# Substitutions in a minibinder against an IS200-like transposase domain

A tyrosine on one of the target's strands offered a binder two kinds of grip: an aromatic ring to lie against and a backbone to hydrogen-bond with. The target was a transposase IS200-like domain-containing protein from Bacteria candidate phyla, and the binder had 74 residues. All structures and binding outcomes here were computed, and none was measured.

Target sequence: MSRKRRNYIANSFYHVYNRGNNKNTIFRAASDKQTFLNLLYKYNKECDIKIVTYCIMETHFHLIIRTGKDPKLLSKFMQKVCTGFAMEINRKYQKVGHVFQNRYNSNYLQYKKDLRRAIAYVQRNPVHEGWVRKPSDYKWNKRERGQT

Starting binder: QILEFSFDNPIPSGYILSESQIDLMVDAYLLDDNAKIILDGEESTFTVKTKNGVYEYKLDEDGDVIEDPKEIEQ

Here is the predicted structure of the unmutated complex.
Amino acid sequence: MSRKRRNYIANSFYHVYNRGNNKNTIFRAASDKQTFLNLLYKYNKECDIKIVTYCIMETHFHLIIRTGKDPKLLSKFMQKVCTGFAMEINRKYQKVGHVFQNRYNSNYLQYKKDLRRAIAYVQRNPVHEGWVRKPSDYKWNKRERGQT
Amino acid sequence: QILEFSFDNPIPSGYILSESQIDLMVDAYLLDDNAKIILDGEESTFTVKTKNGVYEYKLDEDGDVIEDPKEIEQ
């Protein structure tokens, strides 16, 4: 039985992520990704969670977030988001059971260099979202959806 | 062509910032919860707005900061 790190630190950055079972699709349509994103915005202020960036892929998600004054609310935030998403997805596709095989993982980003690297990792790891994958390919003068 | 980021408008998947842009963004967020980041593709600028001022950075073709910022009148 895994022991999730429960000793979260106030006003601190975390890399939060989760994967589907056996590479099962969690986010089948673009609207499923939007549902998850809407739930992030629905609960982030209530739980004093600030979102830096995210990556939502077919089989998993990554978040870079900052905790507030009461860092235990990180767990509450993730519980509300993931439970809400599972309920919506099961209703939408007329299914029962687990959407997420395992509980989310969280990694404390203690130093600025850790935070910088985690942000870069999250940004560079979208699975075929149609966006450019390098900083130079993201040139502000050439913003196209998908590959150009 | 202009992208704005903040804690209220996080960076979505598929947008990749350079290392120097990330460093500036992190510094801004550590300073000010209401910080705003503005990336202007036509002007090749990265602007950081915080409670301490508005600073505009020029970017090279790779998106890296290439000189000291210009303070913008508020």

In the starting model, a binder loop ran along the target's strands. Its Phe7 rested on target Lys50 and Val52, Pro10 lay against target Tyr41, Ile51 and Tyr54, and Ile11 and Ser13 made backbone hydrogen bonds to target Val52 and Tyr54. The binder's first helix covered target Leu115 and Ile119, with Asp23 and Asp27 forming salt bridges to target Arg116 and Lys112.

Every substitution was in the binder, and each trial was compared with the parent sequence, meaning the best design up to that point.

## Trial 1: Phe7Lys + Ser44Met + Glu61Thr

Phe7Lys + Ser44Met + Glu61Thr ranked far worse and gave no reliable pose. Binder Ser44 and Glu61 had only grazed the target, whereas Phe7 had covered target Val52 and the side chain of Lys50. Replacing that ring with a positive charge beside a lysine was a plausible cause.

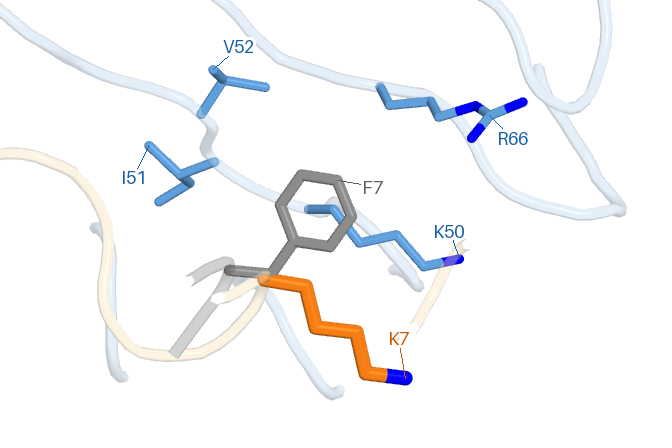
Phe7Lys near target Lys50 and Val52, with the old side chain gray, the new one orange and target residues blue. The close-ups each come from a single predicted structure, whose polar contacts are dashed; the text counts only contacts that most of the models share.

## Trial 2: Gly14Trp + Glu19Tyr + Tyr29Asp

Computed binding went down sharply with Gly14Trp + Glu19Tyr + Tyr29Asp, and the binder could not be placed confidently. Its Tyr29 had rested on target Val52, a nonpolar surface poorly suited to aspartate. Tryptophan may also have crowded the loop at binder position 14.

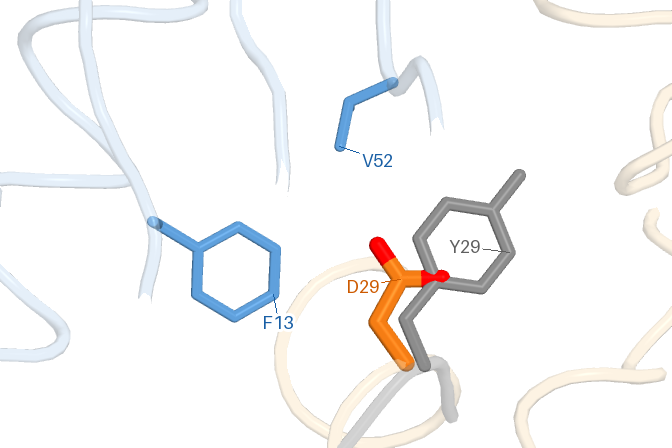
Tyr29Asp overlaid on the parent pose, near target Phe13 and Val52.

## Trial 3: Leu17Tyr + Glu19Gln + Ile22Lys

For Leu17Tyr + Glu19Gln + Ile22Lys, predicted affinity was much lower, with no dependable pose. Binder Ile22 had sat against target Arg116, Ile119 and Ala120. Lysine there would probably bury a charge next to another positive group.

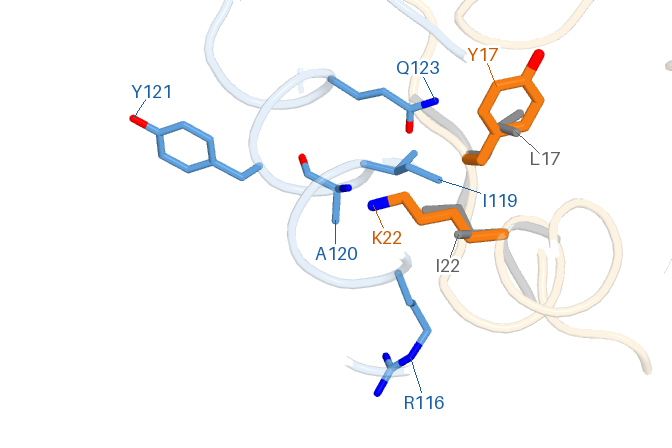
Ile22Lys and Leu17Tyr overlaid on the parent pose, near target Arg116, Ile119 and Gln123.

## Trial 4: Leu3Asp + Asp8Arg + Glu19Ala

Leu3Asp + Asp8Arg + Glu19Ala ranked far worse and left the pose uncertain. The old contacts explained little, since only binder Asp8 had even brushed the target, at Lys45. Possibly the charge reversal there was unfavorable, or aspartate at position 3 destabilized the binder's first strand.

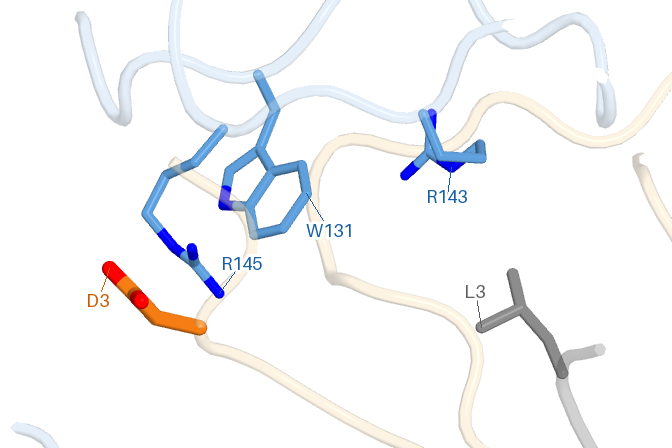
Leu3Asp overlaid on the parent pose, with target Trp131, Arg143 and Arg145.

## Trial 5: Phe7Lys + Tyr29Val + Glu42Asp

With Phe7Lys + Tyr29Val + Glu42Asp, computed binding fell a long way. The binder shifted, and its Lys7 left target Lys50 and Val52 to graze Tyr41. Binder Val29 touched target Phe13 and Val52 but lacked the old hydrogen bond to Arg66, while Asp42 stayed clear.

Binder Ile11 also lost its backbone pairing with target Val52. New contacts, including a salt bridge from binder Glu19 to target Arg124, apparently could not make up for the loss of both aromatic rings.

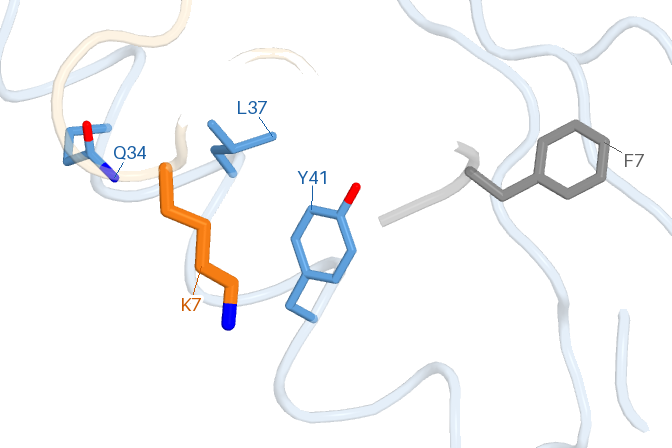
Phe7Lys with the old binder overlaid on the new pose, near target Gln34, Leu37 and Tyr41.

## Trial 6: Phe5Tyr + Ile16Val + Ile22Leu

Phe5Tyr + Ile16Val + Ile22Leu ranked worse. Binder position 5 remained off the interface. Binder Ile16 had nestled against target Arg124, Pro135 and Tyr138, but the shorter valine only skimmed Gln123 and Arg124, which may have been the main cost. In the shifted pose, binder Leu22 kept target Arg116 and Ile119 but lost Ala120, and binder Leu17 lost its hydrogen bond to target Gln123.

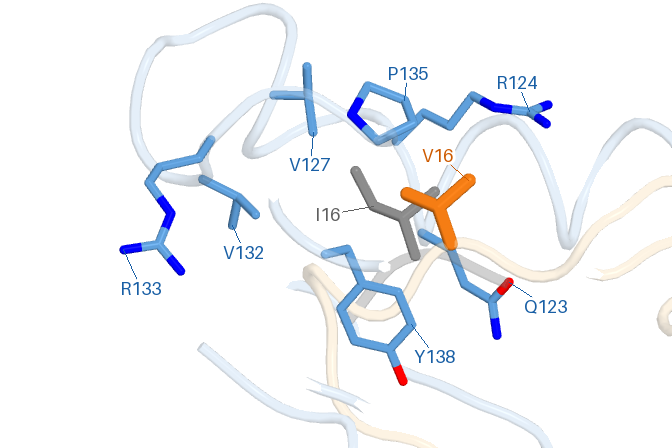
Ile16Val near target Gln123, Arg124, Pro135 and Tyr138.

## Trial 7: Phe7Asp + Pro10Val + Asp33Leu

Predicted affinity dropped steeply for Phe7Asp + Pro10Val + Asp33Leu, and no convincing pose emerged. The substitutions removed the binder's ring over target Val52, its rigid proline against target Tyr41 and Tyr54, and its salt bridge to target Arg66. Any of these could have contributed.

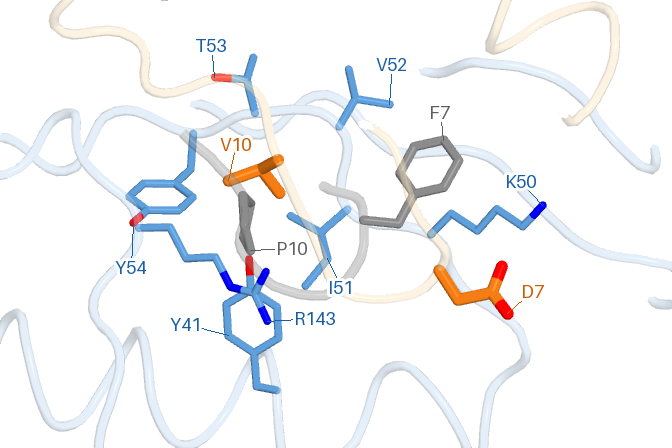
Pro10Val and Phe7Asp near target Tyr41, Lys50, Val52 and Tyr54.

## Trial 8: Asp8Ser + Leu59Ile + Glu61Ala

Asp8Ser + Leu59Ile + Glu61Ala left computed binding about level, so the parent sequence stayed. Binder positions 8 and 59 lost faint contacts with target Lys45 and Trp140, respectively, and binder Ala61 still brushed Trp140. These peripheral contacts seemed to contribute little.

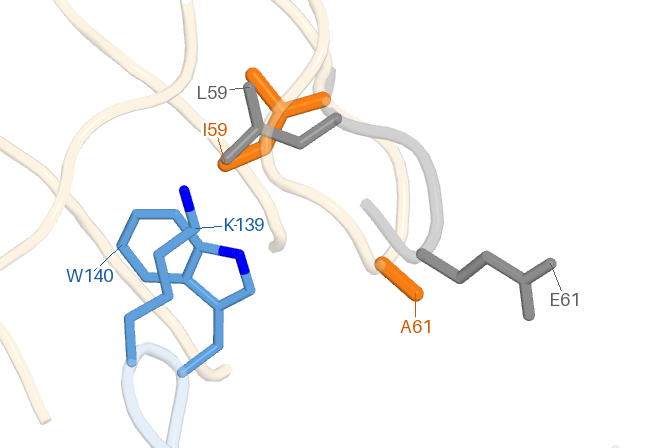
Glu61Ala and Leu59Ile near target Lys139 and Trp140.

## Trial 9: Phe7Gln + Glu19Gln + Ser44Gln

Phe7Gln + Glu19Gln + Ser44Gln ranked far worse, without a trustworthy pose. Of the replaced binder residues, only Phe7 had made substantial contact. Glutamine is uncharged, which suggested that losing the ring over target Val52 could hurt even without charge repulsion, although its effect was not isolated.

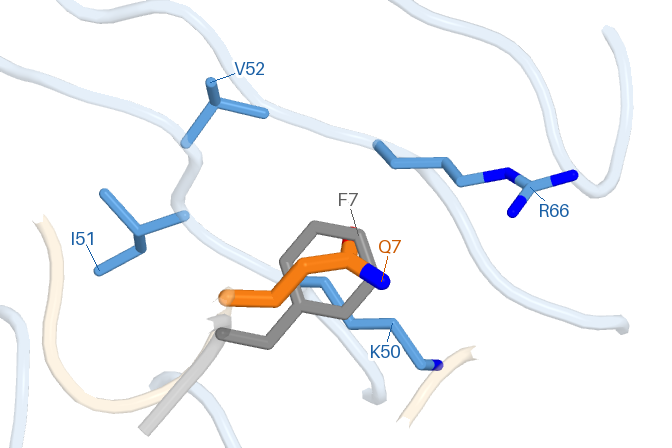
Phe7Gln overlaid on the parent pose, near target Lys50, Val52 and Arg66.

## Trial 10: Pro12Phe + Ser13Tyr + Asp62Ile

Computed binding went down with Pro12Phe + Ser13Tyr + Asp62Ile. Binder Phe12 scarcely reached target Tyr54, where proline had fitted closely. Binder Tyr13 lay against target Tyr54 and Cys55 but lost serine's backbone hydrogen bond, and Ile62 gave up a marginal contact with target Trp140. The added bulk probably disturbed the loop's backbone fit.

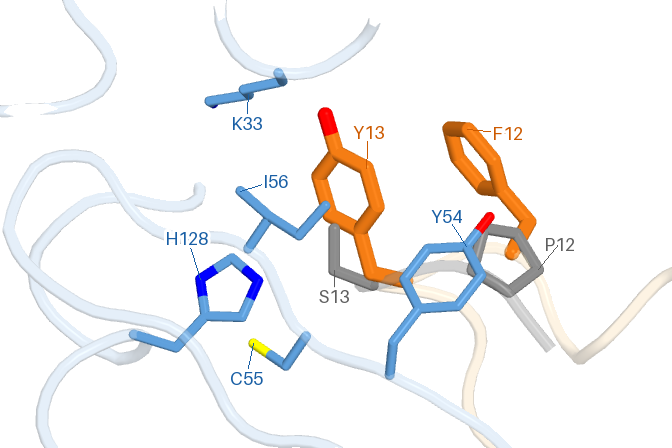
Ser13Tyr and Pro12Phe near target Tyr54, Cys55 and Ile56.

## Trial 11: Phe7Val + Leu17Tyr + Glu42Leu

Phe7Val + Leu17Tyr + Glu42Leu had much lower predicted affinity. Binder Val7 reached target Lys50 but no longer Val52. Binder Tyr17 added side-chain contact with target Gln123, and Leu42 gained a backbone hydrogen bond to target Trp140.

However, the pose moved. Binder Pro10 lost target Ile51, and Ile11 traded its hydrogen bonds to target Val52 and Thr53 for one to Tyr54. Valine, though hydrophobic, may have been too small to hold the loop in place.

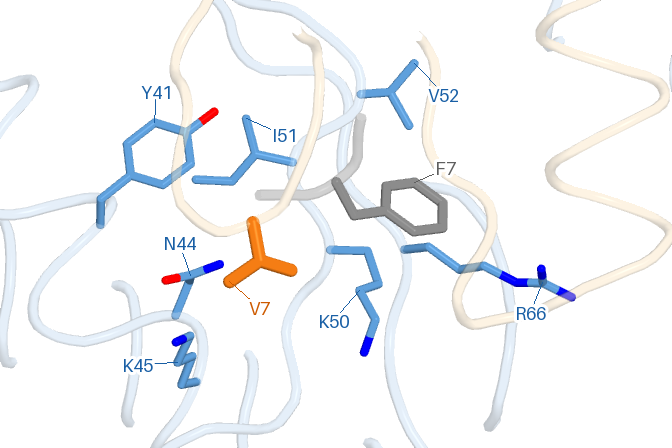
Phe7Val near target Tyr41, Lys50 and Val52.

## Trial 12: Glu19Trp + Val26Phe + Gly63Trp

Glu19Trp + Val26Phe + Gly63Trp ranked far worse, and the binder found no clear placement. Its Val26 had fitted against target Lys112 and Leu115, where phenylalanine may have been too large. The two tryptophans added further bulk at positions with little or no earlier contact.

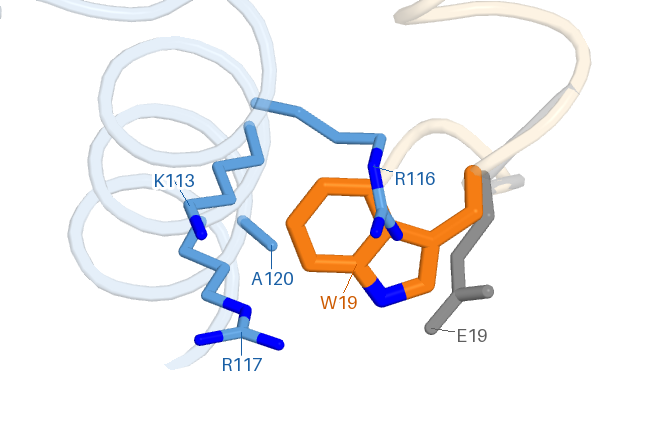
Glu19Trp overlaid on the parent pose, near target Lys113, Arg116 and Arg117.

## Trial 13: Gly14Val + Ser18Gln + Ser44Val

After Gly14Val + Ser18Gln + Ser44Val, computed binding was far weaker and the pose unresolved. None of the original residues had made firm contact, so lost contacts did not explain this. Binder Gly14, close to target Pro126 and Tyr138, may have allowed a loop shape that branched valine could not adopt.

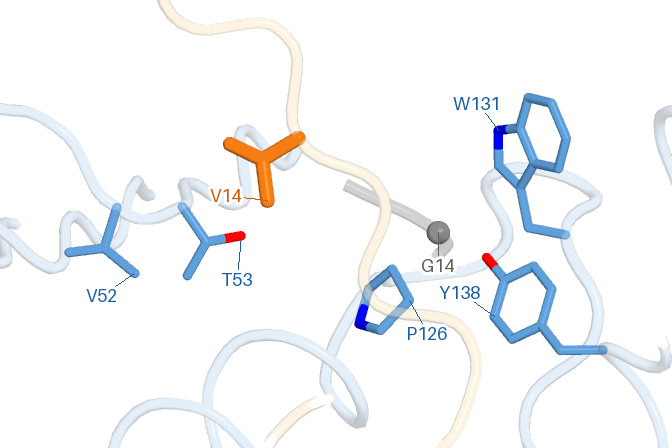
Gly14Val overlaid on the parent pose, near target Pro126, Trp131 and Tyr138.

## Trial 14: Gln1Ile + Gly14Leu + Leu17Met

Gln1Ile + Gly14Leu + Leu17Met ranked worse. Binder Ile1 stayed off the interface, Leu14 gained contact with target Tyr138 and Trp140, and the backbone of Met17 bonded to target Arg124 as well as Gln123. These gains did not account for the decline, though a loop that preferred glycine at position 14 would fit this and the earlier trials.

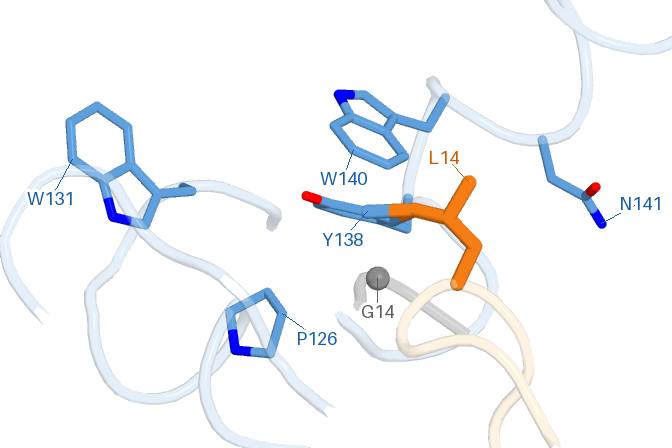
Gly14Leu near target Pro126, Tyr138 and Trp140.

## Trial 15: Ser13Gly + Leu30Met + Ser44Arg

Predicted affinity was higher with Ser13Gly + Leu30Met + Ser44Arg, and this became the parent sequence. Binder Gly13 gave up side-chain contact with target Tyr54 but kept the backbone hydrogen bond, and neighboring Gly14 gained one to target Gln123. Binder Met30 covered target Phe13 and Lys112 as leucine had, while Arg44 made no lasting contact.

Some contacts disappeared, including binder Leu17's hydrogen bond to target Gln123 and Ile16's contact with target Pro135. The extra glycine may have let the loop settle more favorably, but the credit belonged to the combination.

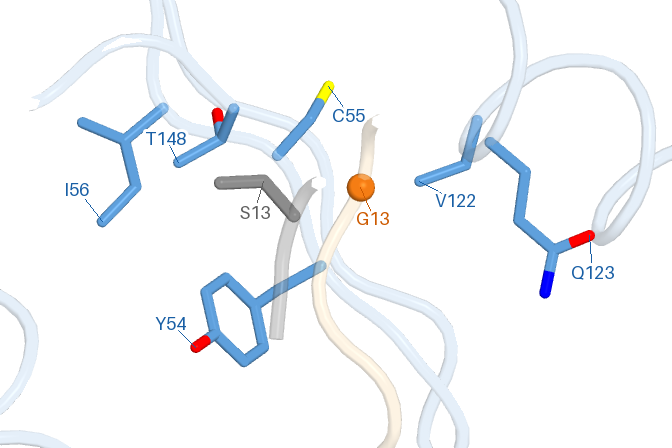
Ser13Gly near target Tyr54, Cys55 and Gln123.

## Trial 16: Ile22Leu + Asp33Arg + Glu42Asp

Ile22Leu + Asp33Arg + Glu42Asp ranked better and was carried forward as the parent sequence. Binder Asp33 had paired with target Arg66. Arg33 instead formed a salt bridge with target Asp48, hydrogen-bonded to the backbone of Thr67 and lay along Lys50 and Arg66. Its long reach apparently offset the like charge nearby.

The pose shifted, and binder Glu19 gained a salt bridge and a backbone hydrogen bond to target Arg116, while Asp8 lost a salt bridge to target Lys45. Binder Leu22 touched target Arg116 and Ile119 but not Ala120, and Asp42 made no steady contact. Both had appeared in poorer variants, making Arg33 the likeliest contributor, though it was never tested alone.

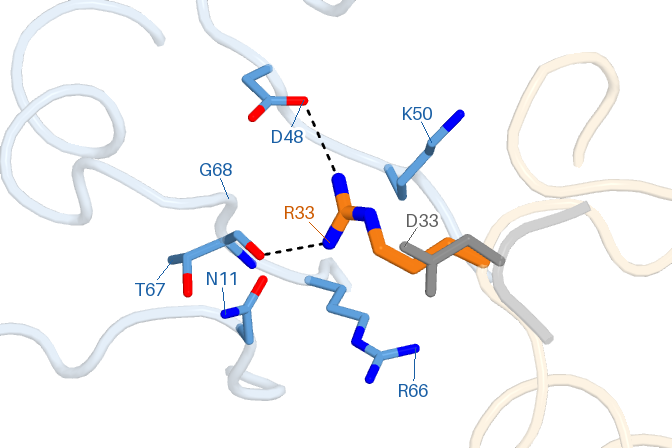
Asp33Arg near target Asp48, Lys50, Arg66 and Thr67.

## Trial 17: Asp8Tyr + Glu19Asn + Leu22Phe

Computed binding went down heavily for Asp8Tyr + Glu19Asn + Leu22Phe, with no reliable pose. In this parent sequence, binder Asp8 had paired with target Lys50, and Glu19 with target Arg116 and Arg124. Neutral replacements could not form those salt bridges, and phenylalanine may have crowded target Ile119.

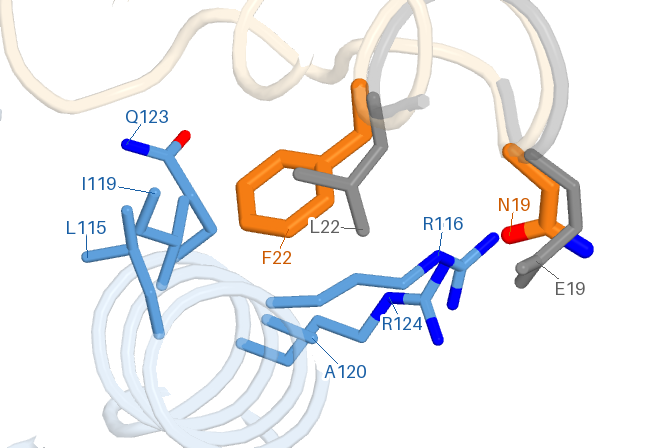
Leu22Phe and Glu19Asn overlaid on the parent pose, near target Arg116, Ile119 and Arg124.

## The resulting design

The best design came from trial 16 and carried Ser13Gly + Ile22Leu + Leu30Met + Asp33Arg + Glu42Asp + Ser44Arg. It ranked better than the start, and its interface was predicted with confidence.

Final binder: QILEFSFDNPIPGGYILSESQLDLMVDAYMLDRNAKIILDGDERTFTVKTKNGVYEYKLDEDGDVIEDPKEIEQ

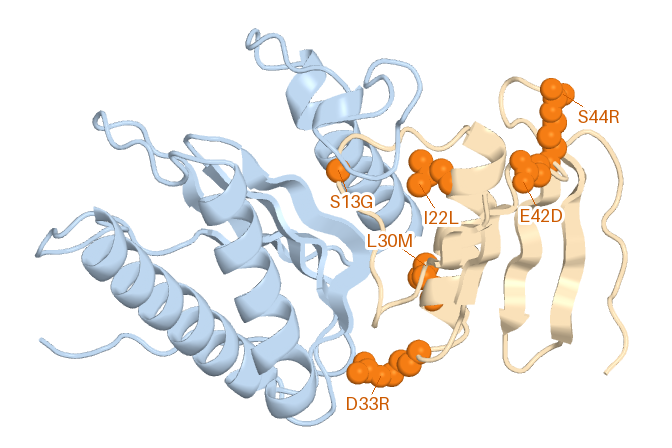
The final complex, with the target pale blue, the binder pale orange and side chains that differ from the start as orange spheres.

## What this target wants from a binder

Along the target's strands, the predictions favored binder Phe7 over target Lys50 and Val52, Tyr29 beside it on Val52, and Pro10 and Pro12 against target Tyr54. Glycines at binder positions 13 and 14 suited backbone bonding to target Tyr54 and Gln123, with Ile16 lying against target Arg124.

On the binder's helix, they favored medium-sized nonpolar side chains at positions 22, 26 and 30, covering target Ile119, Leu115 and Phe13. Acidic binder residues Glu19, Asp23 and Asp27 met target Arg124, Arg116 and Lys112, while arginine at binder position 33 reached target Asp48. Every variant that replaced binder Phe7 or Glu19 ranked far worse, although always alongside other substitutions.

The predictions argued against shrinking or charging the binder's aromatic anchors, adding bulk at positions 12 to 14, and putting lysine or phenylalanine at position 22. Extra contacts around target Trp140 did not rescue the variants that made them, so the models favored preserving the fit of the loop and helix first.